# Designing a minibinder for phosphatidylglycerophosphatase A

The target is phosphatidylglycerophosphatase A from Weissella.

Target sequence: MLFTERDYYEDVVKMLKDRGVELPEIAELVVDGQKDHIPDLSMATAIDSVQHVLHKTEVQDAVMTGLALDDVAEAKQLPNPLQERISGDHGTYGIDEQLVMSILGVYGTISWTNFGYLDRLKPGIVGKLNDEQHNGGRVNTFIDDIVAAIAAAAEARIAHD

Starting binder: DDDDYEYNRRMGRIIIRIVRYLMFGDGSTEEEIIELIEELMNSPNPDYAAFGEFFRRLLEARQ

Computed backbone of the complex, before any changes:
């Protein structure tokens, strides 16, 4: 088989980890989100689903793009007005939605509902990332939405199985 | 509205494609990337224009 497109799974797992996000923390969102529908959902199954989501090219592209932008903004390397909008977690209409849509679009409409819950309530690791930006001086403008979208997609994947 | 949605979708895909090229040299020719950067730079949205300027400077620094 000719590999015309590289698999960046290991790269994106490392990028997530370097920003303080471990896959089990994403899986916790999956278990909690599916608790009413699958009360005996194991962490092992949730982690497996998260891993499958991260193997999709569209997901890898979104993770790489969003985390790279958070990194560059945190290093203050962006031109204004973009630097201030990203550093301050001000709406960057378009790109943040497009990154989320790249992930959720792979898994259909139920994943959008799952994402809405996570984005509104910001539980667990999503809330931690949000708090780090507003209280801790980190730039997590894209990663918190991306993590929520990965969890939402992993929930949708399990619900269809 | 729908026109804003499709425009933002296109800009997002352009940004993703440029970042992929800059990080990994993937799939696109430099000429294609230059055209995409110019499309961003010409955006009436100041955020997309700033992305375009940033990417243009990164690309030029490689030369």
């Amino acid at each position: 088989m000719l590999f015309t497109e590289r698999d960046y799974y290991e790269d994106v797992v490392k990028m997530l980890k370097d920003r303080g996000v471990e896959l089990p923390e994403i899986a916790e969102l999956v278990v909690d989100g599916q608790k009413d529908h699958i009360p005996d959902l194991s962490m092992a199954t949730a982690i497996d689903s998260v891993q499958h989501v991260l193997h999709k090219t569209e997901v890898q592209d979104a993770v790489m793009t969003g985390l790279a932008l958070d990194d560059v903004a945190e290093a203050k390397q962006l031109p204004n007005p973009l630097q201030e909008r990203i550093s301050g977690d001000h709406g960057t209409y378009g790109i943040d939605e497009q990154l989320v849509m790249s992930i959720l679009g792979v898994y259909g409409t139920i994943s959008w509902t799952n994402f809405g819950y996570l984005d509104r309530l910001k539980p667990g690791i999503v809330g931690k990332l949000n708090d780090e930006q507003h209280n801790g001086g980190r730039v997590n403008t894209f990663i918190d939405d991306i993590v929520a979208a990965i969890a939402a997609a992993a929930e949708a994947r399990i619900a269809h199985d | 509205d729908d026109d804003d949605y499709e425009y933002n979708r296109r800009m997002g895909r352009i940004i993703i494609r440029i970042v992929r090229y800059l990080m990994f040299g993937d799939g696109s020719t430099e000429e294609e990337i230059i055209e995409l950067i110019e499309e961003l730079m010409n955006s009436p949205n100041p955020d997309y224009a700033a992305f375009g300027e940033f990417f243009r400077r990164l690309l030029e620094a490689r030369q």

All structures and outcomes here come from computation, not from experiment.

## Candidate 1

Q: For binding to the target, is the binder's R9T variant an upgrade or a downgrade?

A: Neither; a sideways move is predicted. In helix 1, R9 rests against target Q98, while threonine hydrogen-bonds to it, so one contact may offset the other. The starting design remains the baseline.

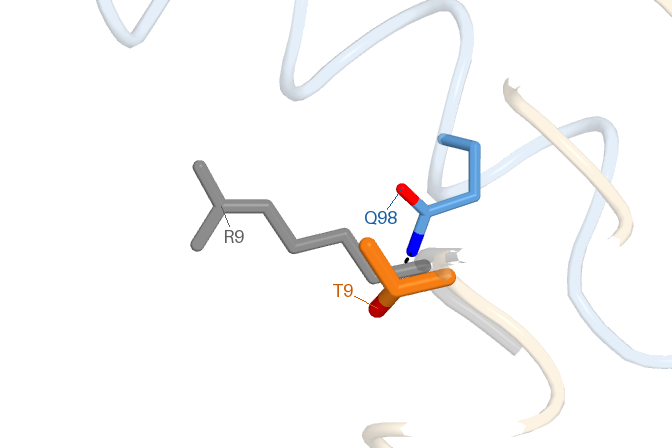
R9T beside target Q98, with the old side chain gray, the new one orange and the target residue blue. Dashes in these pictures mark polar contacts in a single prediction; the description keeps to bonds found in a majority of the models.

## Candidate 2

Q: If R20Y were made, would binding suffer?

A: Yes, predicted binding suffers. R20, in helix 1, forms salt bridges with target E5 and D61, and the tyrosine variant cannot be placed reliably on the target. Losing the positive charge beside these acids is a likely cause. R20 stays.

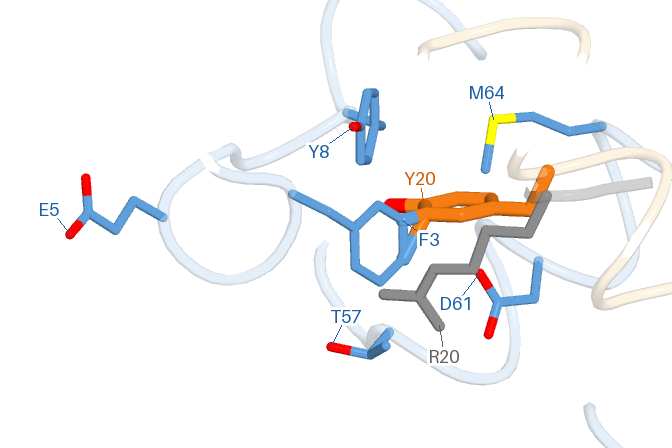
R20Y with target E5, Y8, D61 and M64.

## Candidate 3

Q: Does F24E make this a better or a worse binder?

A: A worse binder, by prediction. F24 in helix 1 lies against target Y8 and M64, whereas glutamate leaves the binding geometry uncertain. A charge probably suits this nonpolar patch poorly, and the replacement is dropped.

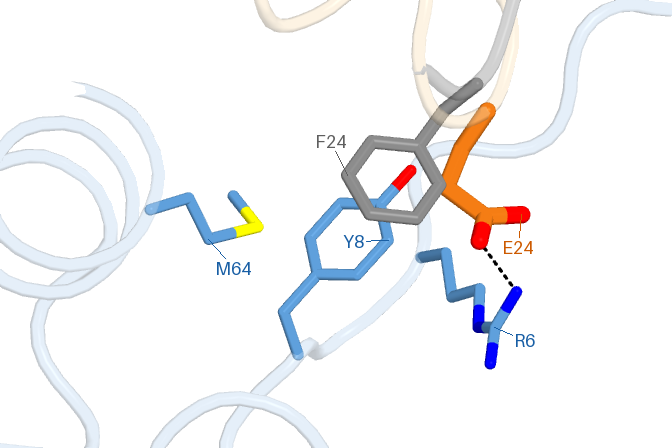
F24E with target R6, Y8 and M64.

## Candidate 4

Q: Do Y5F and N8H together raise, lower or preserve binding?

A: They raise predicted binding, and both helix 1 replacements enter the baseline. Position 5 contacts target M101 with or without its hydroxyl. N8 only grazes target G94 and Q98, while the histidine ring settles against G94. That closer fit may help, but neither replacement is tested alone.

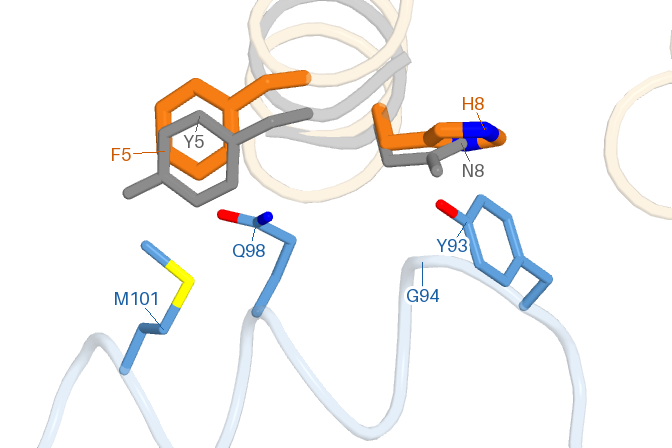
Y5F and N8H with target Y93, G94, Q98 and M101.

## Candidate 5

Q: Is A50G an upgrade or a downgrade for binding?

A: A predicted upgrade, and it is carried forward. A50 in helix 3 leans on target L82, while glycine just brushes target P79 and L82. However, binder F51 gains contact with target I86, so a small shift in neighboring packing may explain the benefit.

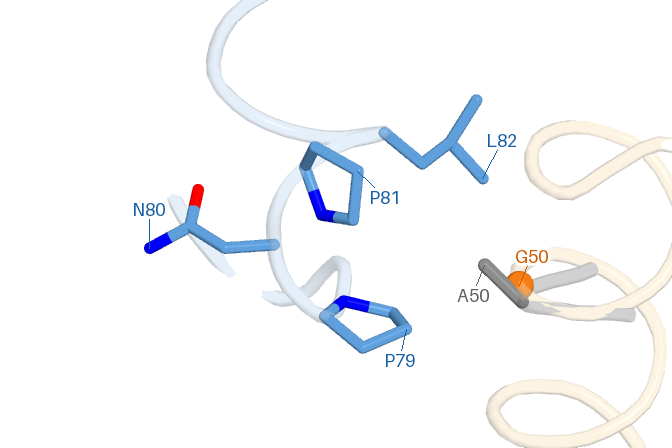
A50G with target P79, N80, P81 and L82.

## Candidate 6

Q: If M23F were made, would binding suffer?

A: No, predicted binding improves greatly, and F23 joins the baseline. This helix 1 position switches from target M15 and M64 to A68 and V72. Binder F24 picks up target M15, binder D26 meets target Y8, and binder F51 reaches target L78. The rigid ring seems to seat the binder better along this hydrophobic surface.

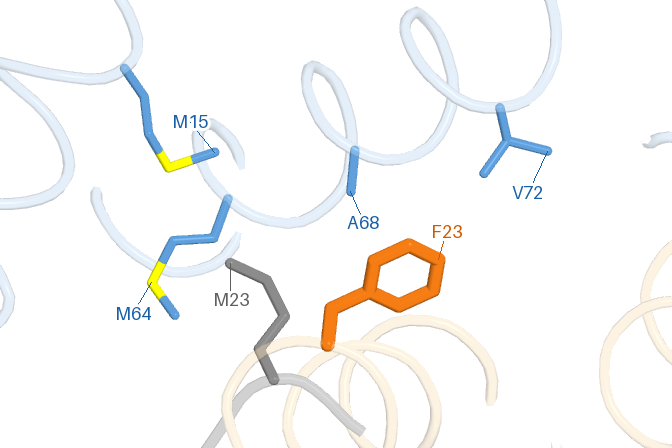
M23F with target M15, M64, A68 and V72.

## Candidate 7

Q: Could you assess whether D47F makes a better or a worse binder?

A: A far worse one in the model, so D47 stays. This helix 3 aspartate touches target L82 and forms a salt bridge with target R85. Phenylalanine spreads over target P81, L82, R85 and Y93, while binder F51 loses target L78. Extra packing apparently cannot replace the charge pair.

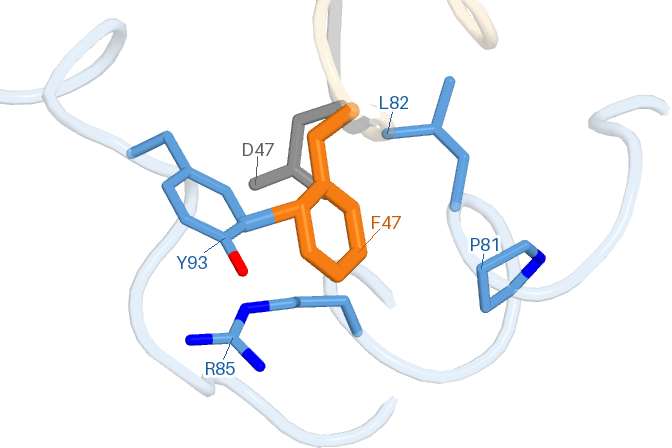
D47F with target P81, L82, R85 and Y93.

## Candidate 8

Q: Does combining F24L with Y48L raise, lower or preserve binding?

A: It sharply lowers predicted binding, and neither is kept. In the baseline, F24 in helix 1 contacts target M15 and M64, and Y48 in helix 3 contacts target G94. With two leucines, no dependable bound arrangement emerges. The broad rings may be needed, though their separate contributions are unknown.

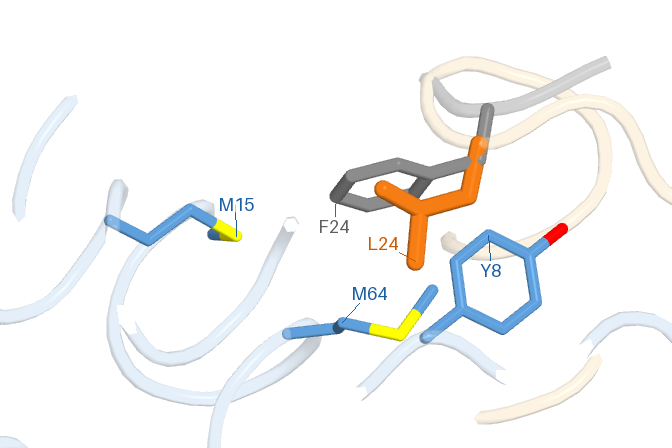
F24L, overlaid on the earlier design's pose, with target Y8, M15 and M64.

## Candidate 9

Q: Is R9E with D47A an upgrade or a downgrade?

A: A large predicted downgrade, leaving the baseline unchanged. R9 now only skims target Q98, while E9 makes a backbone hydrogen bond to it, and binder F54 gains target P79. A47 touches target Y93 but gives up target L82 and the R85 salt bridge. The lost bridge is a plausible cause, although the charge reversal at position 9 may contribute.

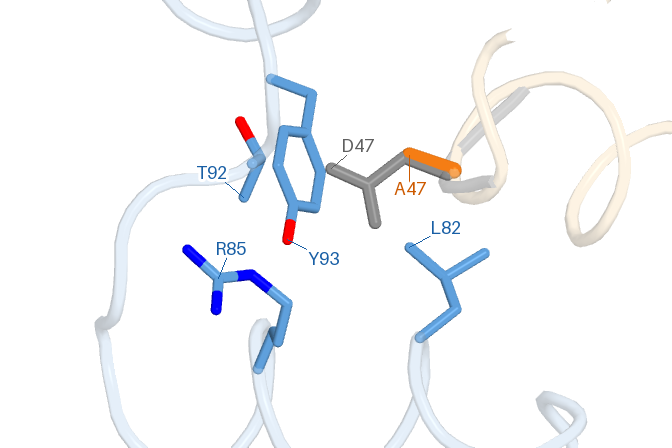
D47A with target L82, R85, T92 and Y93.

## Candidate 10

Q: Would binding suffer if G12H were made?

A: Yes, predicted binding suffers badly. G12 in helix 1 makes only glancing contact with target I95 and Q98, and histidine presses against both. The added contact may really be crowding, in a gap too narrow for a ring. Glycine is retained.

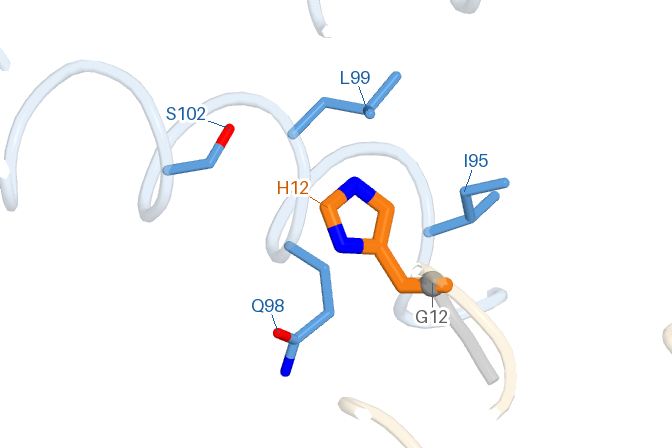
G12H with target I95, Q98, L99 and S102.

## Candidate 11

Q: Does D4T give a better or a worse binder?

A: Neither; predicted binding stays comparable, and D4 remains. Near the start of helix 1, neither aspartate nor threonine keeps a lasting contact with the target, which probably explains the indifference.

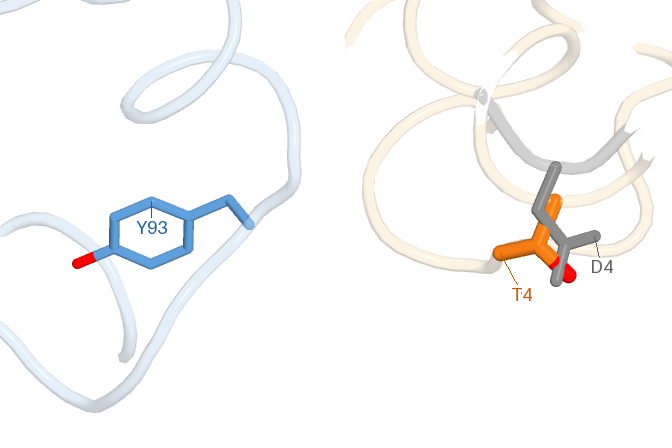
D4T with target Y93.

## Candidate 12

Q: Do H8N and D47I raise, lower or preserve binding?

A: They lower modelled binding greatly and are dropped. H8 now lightly touches target Y93, G94 and Q98, while asparagine grazes only Y93 and Q98. I47 lies against target L82, R85 and Y93 without a salt bridge, and binder F51 loses target L78. The resemblance to D47F points toward position 47, without clearing H8N.

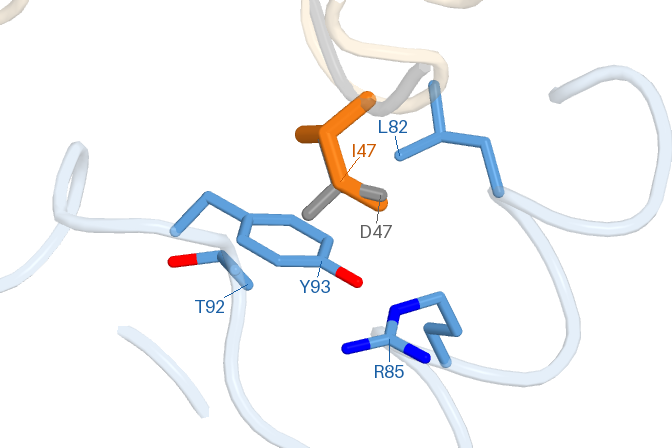
D47I with target L82, R85, T92 and Y93.

## Candidate 13

Q: For binding, is G50R an upgrade or a downgrade?

A: Neither; the prediction is a sideways move, so G50 stays. Arginine rests on target P79 and L82, which glycine hardly reaches, and hydrogen-bonds to the backbone of target N80. A long side chain evidently fits, but the contacts do not explain why it brings no gain.

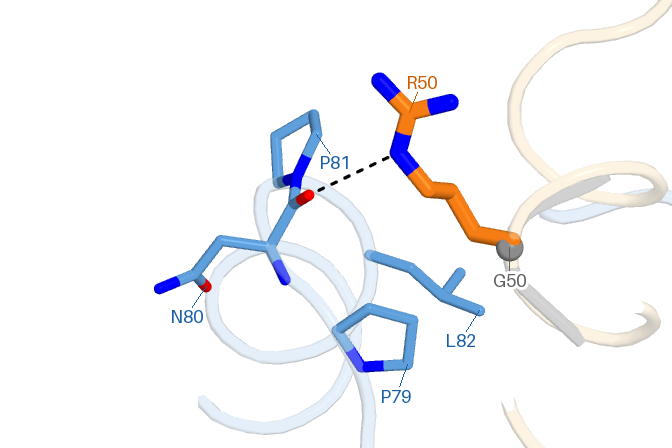
G50R with target P79, N80, P81 and L82.

## Candidate 14

Q: If I15Y were made, would binding suffer?

A: Yes, it is predicted to suffer severely. I15 in helix 1 sits against target I95. Tyrosine contacts both target L69 and I95, but binder F51 loses its own hold on I95. The larger ring probably intrudes on an existing hydrophobic cluster. I15 is kept.

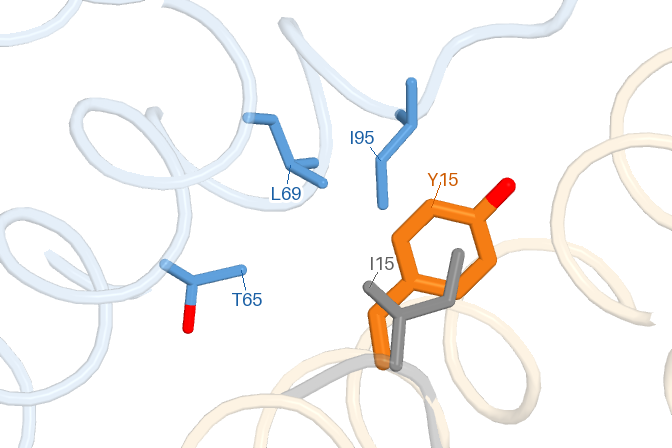
I15Y with target T65, L69 and I95.

## Candidate 15

Q: Do H8N and D47L make a better or a worse binder?

A: A worse binder is predicted, and the baseline stands. Position 8 again loses its faint contact with target G94. L47 touches target L82, R85 and T92 but cannot pair with the arginine's charge, and binder F51 parts from target L78. The missing salt bridge is again a suspect, though the two replacements are not separated.

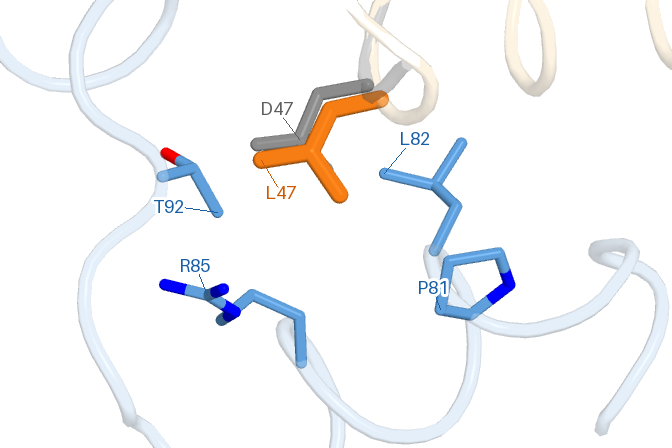
D47L with target P81, L82, R85 and T92.

## Candidate 16

Q: Does F5Y with F55D raise, lower or preserve binding?

A: The pair lowers computed binding steeply and is discarded. Either ring at position 5 contacts target M101. F55 in helix 3 just grazes target L69, aspartate makes no stable contact, and binder F51 loses target I95. F55 may support the binder's own core, which a charge would disturb, but it is not changed alone.

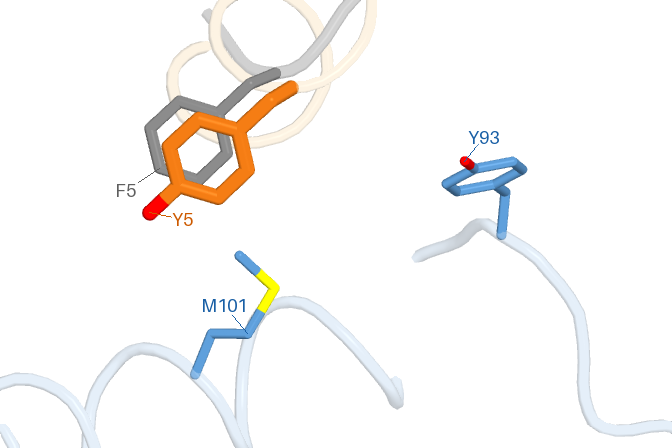
F5Y with target Y93 and M101.

## Candidate 17

Q: Is the F5E variant an upgrade or a downgrade?

A: Neither; predicted binding is about level, and F5 stays. Glutamate gives up the ring's contact with target M101 and finds no steady partner, suggesting that this helix 1 contact contributes little.

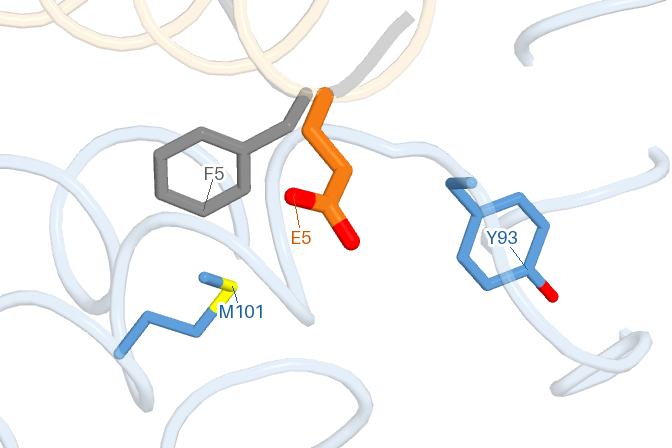
F5E with target Y93 and M101.

## The final design and what the target wants

The best design is candidate 6, which carries Y5F, N8H, M23F and A50G and is predicted to bind far better than the start.

Final binder: DDDDFEYHRRMGRIIIRIVRYLFFGDGSTEEEIIELIEELMNSPNPDYAGFGEFFRRLLEARQ

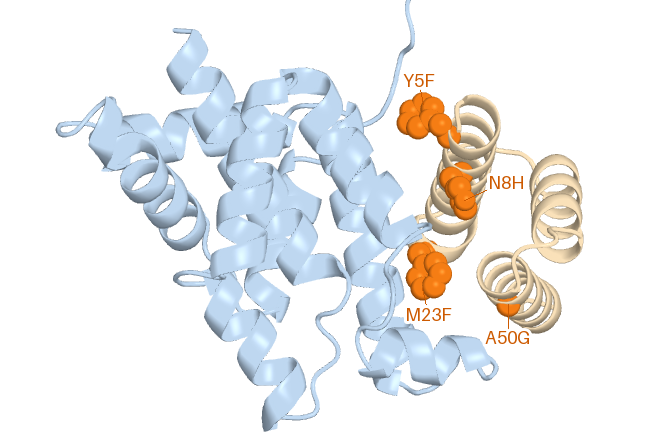
The final complex, with the target pale blue, the binder pale orange and the side chains that differ from the start as orange spheres.

The predictions favor hydrophobic side chains across binder helices 1 and 3. The clearest gain comes from F23 against target A68 and V72, beside an aromatic F24 on target M15 and M64. Binder I15 and F51 share target I95, and Y48 covers target G94. Other nonpolar contacts go untested: binder I16 and V19 on target T65, binder F51 on target L69, L78 and L82, and binder F54 on target V72 and L78.

They also favor two charge pairs: a positive binder R20 with target D61, and a negative binder D47 with target R85. Every candidate that removes either one fares worse.

Binder positions 4, 5 and 9 tolerate the single replacements tried, and glycine and arginine do comparably at 50. The predictions argue against nonpolar residues at 47, an acid at 24, bulky rings at 12 or 15, and leucines at both 24 and 48, and less certainly against an acid at 55. Added contacts do not improve predicted binding here when they cost a salt bridge or disturb the packing of binder F51.